# Mutating an antibody Fv against a DUF4031 protein

The target was the DUF4031 domain-containing protein from Cupriavidus sp. USMAA2-4.

Target sequence: MAIYVDDECIPWRGKQWCHLVADSLTELHEFARRLGLRRTWFQERSVYPHYDVTVSVRDKALTLGASMGDRSTIITCAKQLKAELYAERIAVPQS

Starting Fv, numbered sequentially along each chain: VH: QVQLQESGGDLVKPGGSLRLSCAASGFTFSDYDMNWVRQAPGKGLEWLSSISRKRGTTNYADSVKGRFTISRDNAKNSLYLQMNSLRAEDTAVYYCARGSYPSQSGTDLDYWGQGTLVTVSS VL: QSALTQPPSASGSPGQSVTISCTGTSSDVEGYALVSWYQQHPGKAPKLMIYEDSTRASGVPDRFSGSKSGNTASLTVSGLQAEDEADYFCSSLTVDEKNVFGGGTKLTVL

Backbone model:
């Protein structure tokens, strides 16, 4: 289980934003719930699926057990998440 | 500028149904998650339901799940709450509230209507 | 009772400071969950005061401040004024992604 955050600190709407990713959707969404992030905040349609988090929430994520990830780590996780989203989309749910 | 106005509150008998509406103006309605919150007379606030900006995700408090249905019409800038199988404990002022954007948690409801009263009594 | 516990009342004199607590249970609302605070005057809709633990909403005076330590969030009102007499509610997101409110605190300005 690995959860990663970055230090991009992208300014948007008066705040600084970073990315939160993980090795799988299950791990990502479970961690995001522990951070208090709403599920609909997940950037599912991004080229690189992730949660956007403020610097303060990024810092809380590190306290909760996330690791700093470099850009290549973030992209690798996001590509895995994208592949998992595609697999879910073509699967037919059973009762 | 931002305005939310609830309507449809009424006196109904237990087991009855009621549909609440919330008219939104002064903002791009389709960019915001929307919520229903109620307050029984002399009591605290109870969140009931939310709907995502694109209508793909709904959520409900356990107290109303299965009886209440949230919906929205982005073309009409309107939010709805269909309430079925009403009980006396559903008596409350019902508020619609806008979720902030951006919002990480969705618990920051930045604009509220003035509420509409629903009374459930024999 | 909610997963968020607030004292039912708090009081202070004009010009003083008062702090209202909001404590989550470990099973439904974790100590890292983001907390919002609302003010409600009698007969009025609630007003968002603080979100994301400590960020003031637009137009909220800086005498209102929020903080969080462990599983307890706090709203501090300094320089108390008569108009601050109201009910105050905290809210947060549970682990099953439901919004919950605390039971509310009636603040009296003596």
């Amino acid at each position: 289980m690995a959860i990663y955050v970055d230090d991009e600190c992208i300014p948007w709407r008066g705040k600084q934003w970073c990315h939160l990713v993980a090795d799988s959707l299950t791990e990502l969404h479970e961690f995001a719930r522990r951070l208090g992030l709403r599920r609909t905040w997940f950037q599912e349609r991004s080229v690189y699926p992730h949660y956007d988090v403020t610097v303060s929430v990024r810092d809380k994520a590190l306290t909760l057990g996330a690791s700093m990830g470099d850009r290549s780590t973030i992209i690798t996780c996001a590509k895995q998440l994208k592949a998992e989203l595609y697999a879910e989309r073509i699967a037919v749910p059973q009762s | 500028q931002v305005q939310l106005q609830e309507s449809g509150g009424d006196l109904v008998k237990p087991g009855g149904s009621l549909r609440l509406s919330c008219a939104a103006s002064g903002f791009t309605f389709s960019d915001y998650d929307m919520n229903w919150v109620r307050q029984a007379p002399g009591k605290g606030l109870e969140w009931l339901s939310s709907i995502s900006r694109k209508r793909g995700t709904t959520n409900y408090a356990d107290s109303v799940k299965g009886r209440f249905t949230i919906s929205r019409d982005n073309a009409k800038n309107s939010l709805y709450l269909q309430m079925n199988s009403l009980r006396a404990e559903d008596t409350a002022v019902y508020y619609c509230a806008r979720g902030s954007y951006p919002s990480q948690s969705g618990t920051d409801l930045d604009y509220w209507g003035q509420g509409t009263l629903v009374t459930v009594s024999s | 009772q909610s997963a968020l516990t607030q004292p039912p009342s708090a009081s202070g004199s004009p010009g003083q400071s008062v702090t209202i607590s909001c404590t989550g249970t470990s099973s439904d609302v974790e100590g890292y969950a983001l907390v919002s605070w609302y003010q409600q005057h009698p007969g009025k809709a609630p007003k968002l005061m603080i979100y994301e633990d400590s960020t003031r909403a637009s137009g909220v005076p800086d005498r209102f401040s929020g903080s969080k330590s462990g599983n307890t969030a706090s709203l501090t009102v300094s320089g108390l004024q008569a108009e601050d007499e109201a009910d105050y509610f905290c809210s947060s997101l549970t682990v099953d992604e439901k919004n919950v409110f605390g039971g509310g605190t009636k603040l009296t300005v003596l």

Every structure and outcome described here came from computed predictions, not from measurements.

## 1. Heavy Tyr101→Arg

With heavy Tyr101→Arg, the starting design remained by far the better predicted binder. This CDR-H3 tyrosine had rested against target Trp12 and Arg13, and the variant could not be placed reliably. Arginine probably sacrificed aromatic packing while bringing positive charge near target Arg13.

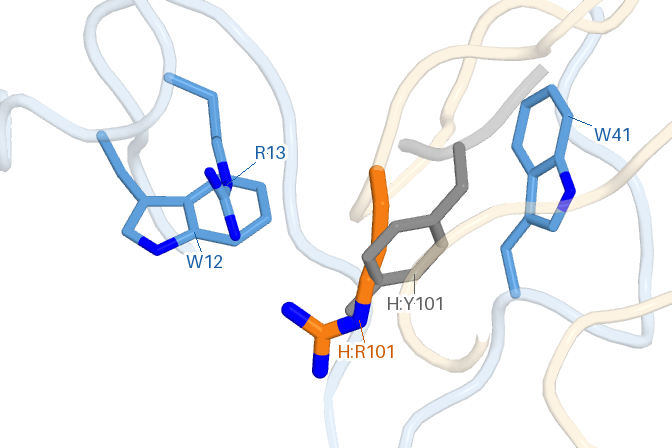
Heavy Tyr101→Arg beside target Trp12, Arg13 and Trp41, with the old side chain gray, the new one orange and target residues blue. Here and below, any dashes link polar atoms that lie close in one sampled model; the text goes by what most predictions agree on, which may be fewer bonds.

## 2. Light Tyr51→Glu

Light Tyr51→Glu was predicted to give a better binder. The framework tyrosine had leaned on target Lys15, whereas glutamate formed a salt bridge with it, suggesting that this lysine preferred an opposite charge. Light Glu30 also gained a bridge to target Arg33. The mutation was carried forward.

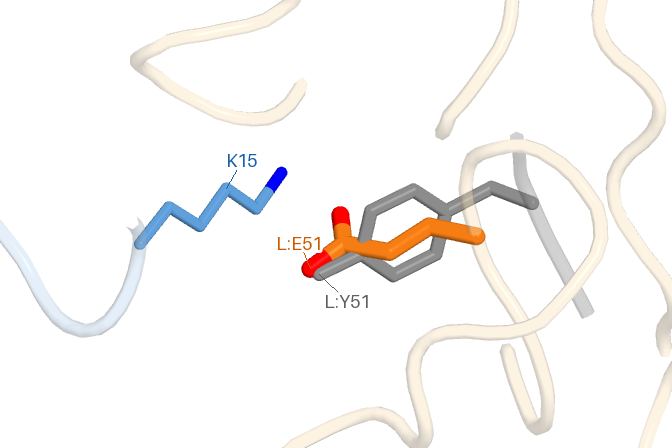
Light Tyr51→Glu beside target Lys15.

## 3. Light Glu52→Asp and Leu93→Asn

The predicted outcome of light Glu52→Asp with light Leu93→Asn was weaker engagement than in the best design so far. In CDR-L2, the shorter aspartate lost the salt bridge to target Lys15. In CDR-L3, asparagine traded packing against target Arg38 for a hydrogen bond to the target Gly36 backbone. Neither mutation could be blamed separately, and both were dropped.

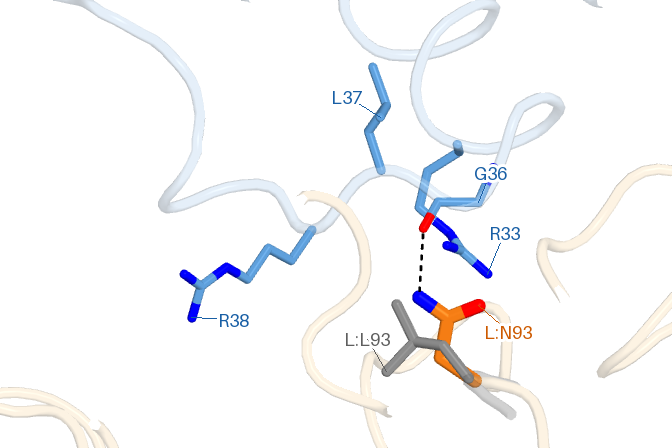
Light Leu93→Asn near target Gly36, Leu37 and Arg38.

## 4. Light Val95→Asp

Relative to the best design so far, light Val95→Asp was expected to hurt binding. The CDR-L3 valine had only grazed target Arg33. Aspartate formed a salt bridge there while light Glu30 lost its own, so the arginine merely changed partners. That exchange did not fully explain the decline.

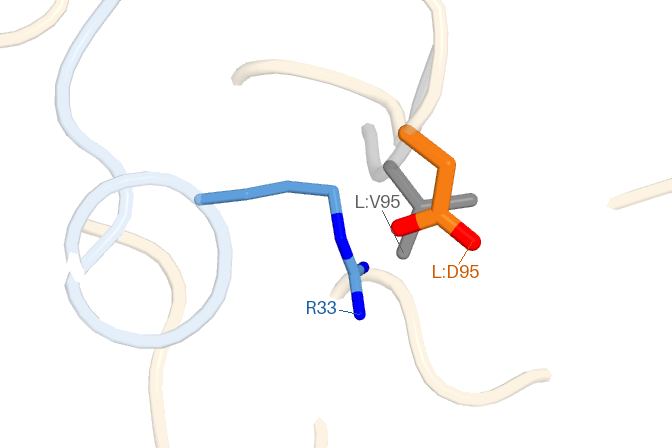
Light Val95→Asp beside target Arg33.

## 5. Heavy Ser103→Tyr

For heavy Ser103→Tyr, predicted affinity fell sharply. This CDR-H3 serine had made a backbone hydrogen bond with target Arg38. Tyrosine instead packed and hydrogen-bonded with target Trp41 and Asp52, but the Fv shifted, and heavy Tyr101 lost its packing against target Trp12 and Arg13. The ring apparently fitted only at its neighbours' expense.

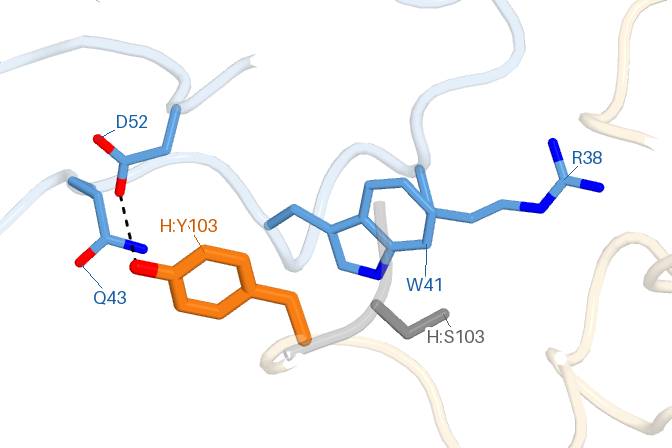
Heavy Ser103→Tyr among target Arg38, Trp41, Gln43 and Asp52.

## 6. Heavy Pro102→Gly and Gln104→Pro

When the binder took on heavy Pro102→Gly and Gln104→Pro, the result was a large loss of predicted binding, with no dependable model of the complex. In CDR-H3, the proline had nestled against target Trp12, Trp17 and Trp41, while the glutamine had hydrogen-bonded to target Arg38 and Thr54. Either replacement could have disrupted this closely fitted loop.

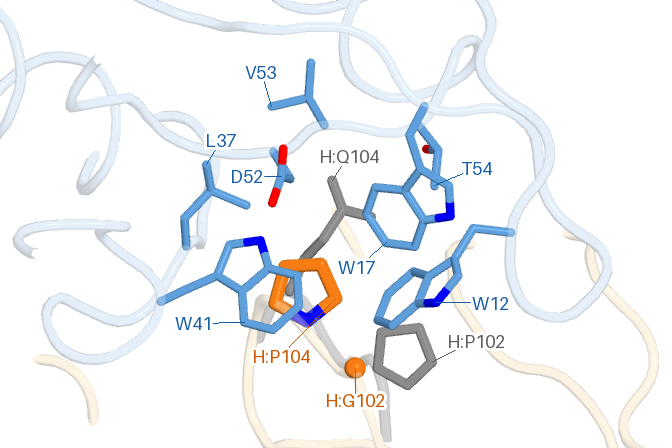
Heavy Pro102→Gly and Gln104→Pro near target Trp12, Trp17, Trp41 and Thr54.

## 7. Light Tyr32→Lys

Light Tyr32→Lys left the best design so far well ahead as a predicted binder. The CDR-L1 tyrosine had lain against target Leu64, whereas lysine contacted target Arg34. Giving up a hydrophobic contact to sit beside another positive charge plausibly caused the large loss.

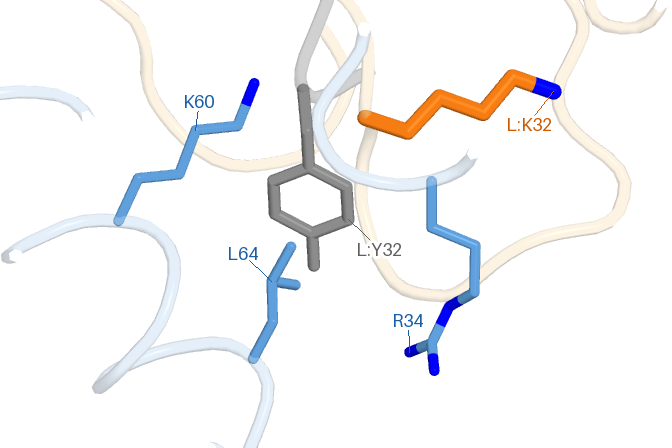
Light Tyr32→Lys near target Arg34, Lys60 and Leu64.

## 8. Light Leu34→Gln and Leu93→Glu

Light Leu34→Gln with light Leu93→Glu was modelled as a much worse binder. In CDR-L1, glutamine only brushed target Val57, where leucine had packed. In CDR-L3, glutamate replaced packing against target Arg38 with a salt bridge, but heavy Asp33 and Ser103 lost their bonds to that arginine. Together, the polar replacements seemed to surrender more than they gained.

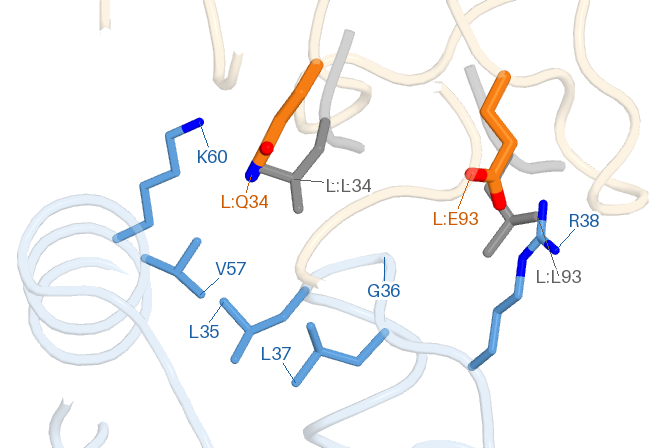
Light Leu34→Gln and Leu93→Glu near target Arg38, Val57 and Lys60.

## 9. Heavy Ser105→Arg

The computed outcome of heavy Ser105→Arg was a severe loss of engagement. The CDR-H3 serine had made only glancing contact with target Gly36 and Arg38, yet the variant had no reliable binding orientation. Arginine may have been too bulky, or repelled by target Arg38. Sparse contact did not necessarily mean spare room.

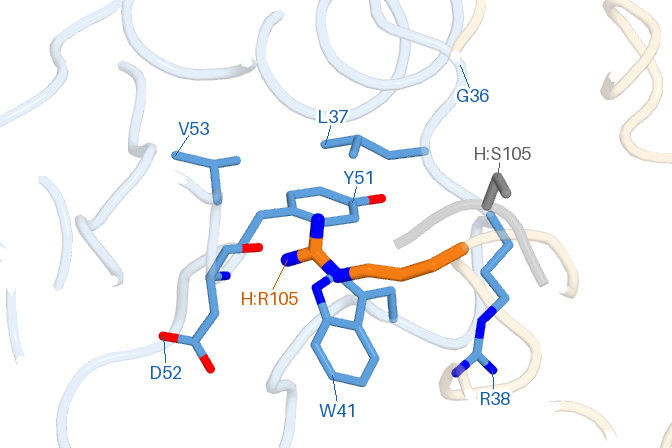
Heavy Ser105→Arg, laid onto the earlier design's pose, near target Gly36, Arg38 and Trp41.

## 10. Light Glu51→Ser and Glu97→Pro

Light Glu51→Ser with light Glu97→Pro was predicted to be highly detrimental, and the complex became uncertain. The framework glutamate had paired with target Lys15. The CDR-L3 glutamate had lain along target Arg38 and Arg39, hydrogen-bonding to the latter's backbone. Removing acids from a basic surface probably hurt, although proline might also have distorted the loop.

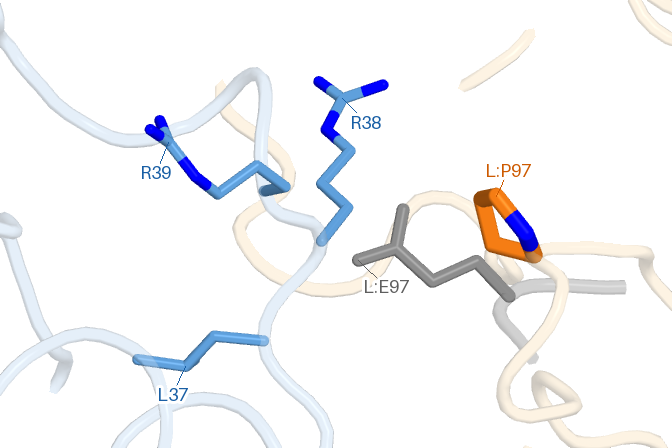
Light Glu97→Pro beside target Leu37, Arg38 and Arg39.

## 11. Heavy Tyr32→Glu and light Thr55→Glu

For heavy Tyr32→Glu with light Thr55→Glu, modelled affinity dropped steeply. Neither original residue had made much contact. The CDR-H1 glutamate formed a salt bridge with target Arg13, and the CDR-L2 glutamate hydrogen-bonded to target Ser56. However, the Fv moved, losing heavy-chain contacts with target Trp12 and Arg38. That rearrangement appeared to outweigh the new bonds.

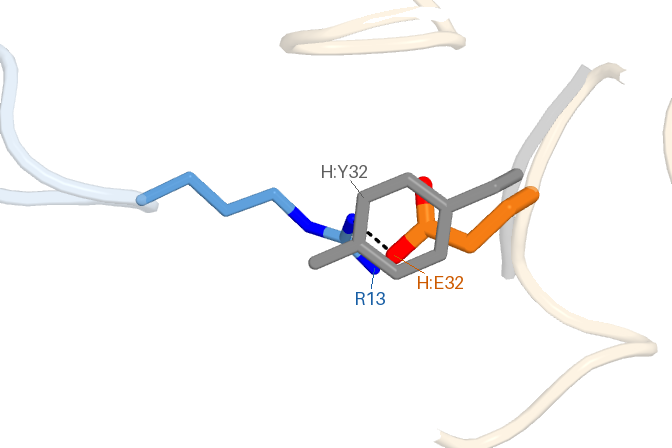
Heavy Tyr32→Glu beside target Arg13, with the old binder laid onto the new pose.

## 12. Heavy Ser103→Gly

Adopting heavy Ser103→Gly brought a large loss of predicted binding. The residue's backbone hydrogen bond moved from target Arg38 to Trp41, the Fv shifted, and heavy Tyr101 lost its packing against target Trp12 and Arg13. Because glycine and tyrosine had similar effects, bulk alone was an inadequate explanation. Serine may have supported the shape of CDR-H3.

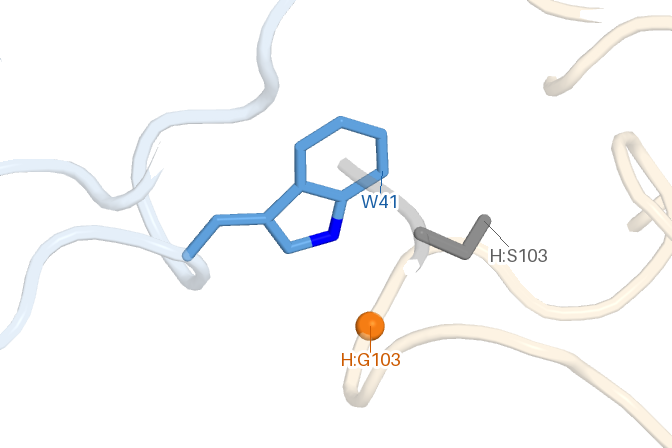
Heavy Ser103→Gly beside target Trp41, with the old binder laid onto the new pose.

## 13. Light Glu30→Tyr and Glu52→Pro

With light Glu30→Tyr and Glu52→Pro, the variant was predicted to outperform the best design so far. In CDR-L1, tyrosine exchanged a salt bridge to target Arg33 for packing against target Arg33 and Arg34, plausibly because aromatic rings lie well against arginine. In CDR-L2, proline gave up a bridge to target Lys15 and made no lasting contact, but light Glu51 and Asp53 paired with that lysine.

Heavy Arg53 and Ser103 gained packing against target Trp41. At target Arg38, heavy Ser105 took over backbone hydrogen bonding from heavy Ser103, and heavy Asp33 lost its bridge. Both mutations were carried forward, their separate contributions unknown.

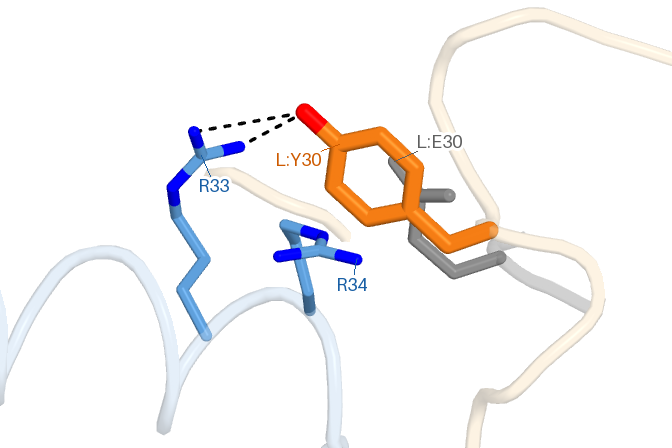
Light Glu30→Tyr beside target Arg33 and Arg34.

## 14. Heavy Pro102→Gly

Heavy Pro102→Gly alone gave a far worse predicted binder than the updated best design so far. Proline had fitted against target Trp12, Arg13, Trp17 and Trp41, and without it no trustworthy arrangement emerged. Glycine probably removed both a nonpolar surface for the tryptophans and a restraint on CDR-H3.

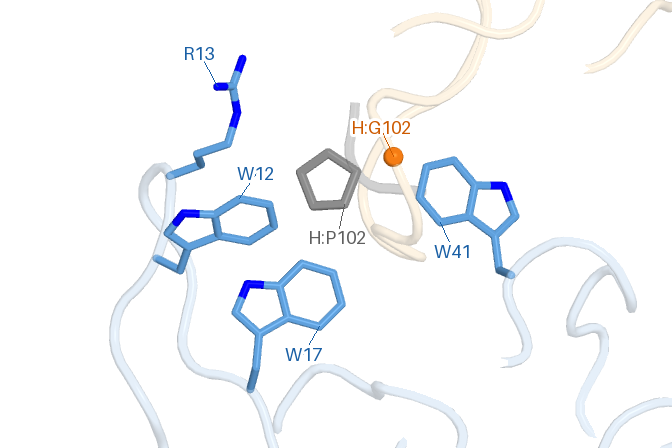
Heavy Pro102→Gly, laid onto the earlier design's pose, among target Trp12, Arg13, Trp17 and Trp41.

## 15. Heavy Gln104→Pro and light Asn99→Ser

The expected outcome of heavy Gln104→Pro with light Asn99→Ser was much weaker engagement, and the Fv could not be positioned with confidence. The glutamine had packed among target Trp17, Leu37, Val53 and Val57 while hydrogen-bonding to target Thr54 and Arg38. The CDR-L3 asparagine had also bonded to that arginine. Proline, lacking both a side-chain amide and a backbone NH, was a plausible cause, but it was never tested alone.

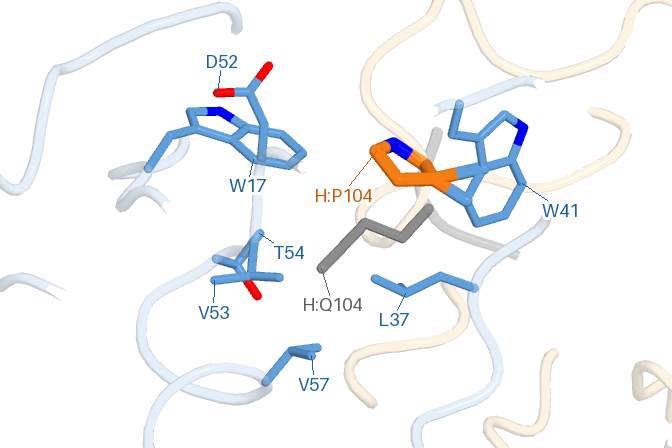
Heavy Gln104→Pro among target Trp17, Leu37, Val53, Thr54 and Val57.

## 16. Heavy Pro102→Gln and Ser105→His

Heavy Pro102→Gln with heavy Ser105→His was computed to harm binding greatly, leaving no convincing complex. The proline had faced the target's tryptophans, and the serine had made a backbone hydrogen bond with target Arg38. Larger side chains may have crowded CDR-H3 or altered its shape.

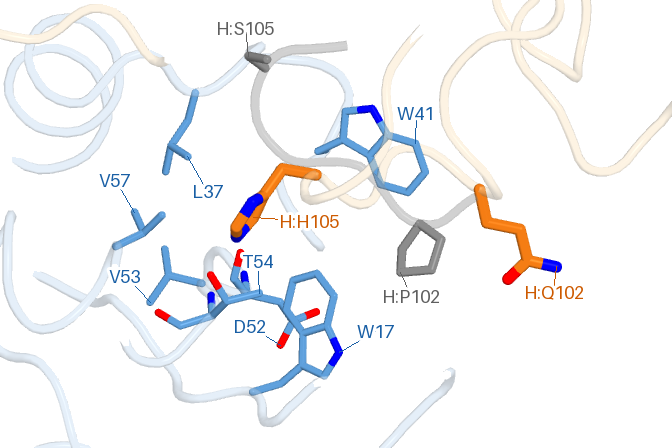
Heavy Pro102→Gln and Ser105→His, laid onto the earlier design's pose, near target Trp17, Leu37 and Trp41.

## 17. Heavy Ser103→Val

For heavy Ser103→Val, predicted affinity fell far below that of the best design so far. Serine had rested against target Trp41, while the variant's placement was too uncertain to assign contacts. Like tyrosine and glycine, valine may have disturbed a loop conformation that depended on a small polar side chain.

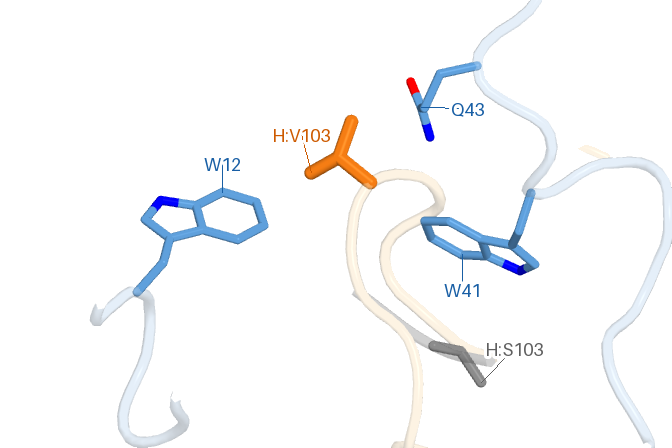
Heavy Ser103→Val, laid onto the earlier design's pose, near target Trp12, Trp41 and Gln43.

## What the predictions favored

Variant 13 was the best predicted binder overall, carrying light Glu30→Tyr, Tyr51→Glu and Glu52→Pro in a confidently modelled complex.

Final sequence: VH: QVQLQESGGDLVKPGGSLRLSCAASGFTFSDYDMNWVRQAPGKGLEWLSSISRKRGTTNYADSVKGRFTISRDNAKNSLYLQMNSLRAEDTAVYYCARGSYPSQSGTDLDYWGQGTLVTVSS VL: QSALTQPPSASGSPGQSVTISCTGTSSDVYGYALVSWYQQHPGKAPKLMIEPDSTRASGVPDRFSGSKSGNTASLTVSGLQAEDEADYFCSSLTVDEKNVFGGGTKLTVL

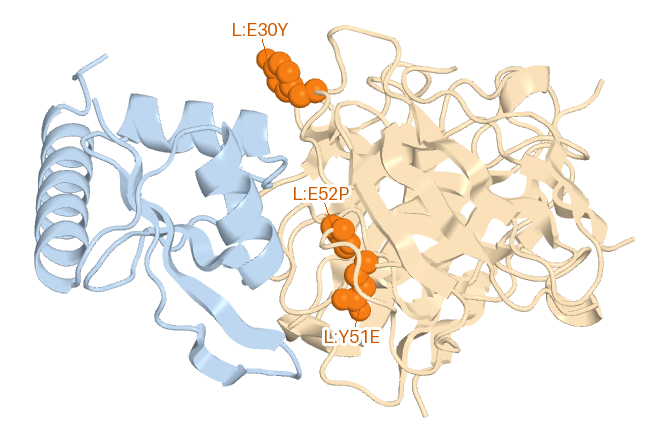
The final complex, with the target pale blue, the binder pale orange and side chains that differ from the start as orange spheres.

The predictions favored preserving CDR-H3: aromatic heavy Tyr101 and rigid Pro102 against the target's tryptophans, heavy Gln104 reaching past hydrophobic residues to target Thr54, and small serines at heavy 103 and 105. Every variant that altered this stretch fared far worse.

On the light chain, they favored Tyr30 against target Arg33 and Arg34, Tyr32 against target Leu64, and acidic Glu51 opposite target Lys15. They also supported keeping nonpolar light Leu34 and Leu93 against target Val57 and Arg38, and light Glu97 beside target Arg39. The evidence for light positions 30, 34, 52, 93 and 97 came only from paired mutations.

The predictions argued against adding positive charge near this arginine-rich surface, and against new polar bonds that displaced existing partners or pulled CDR-H3 out of position.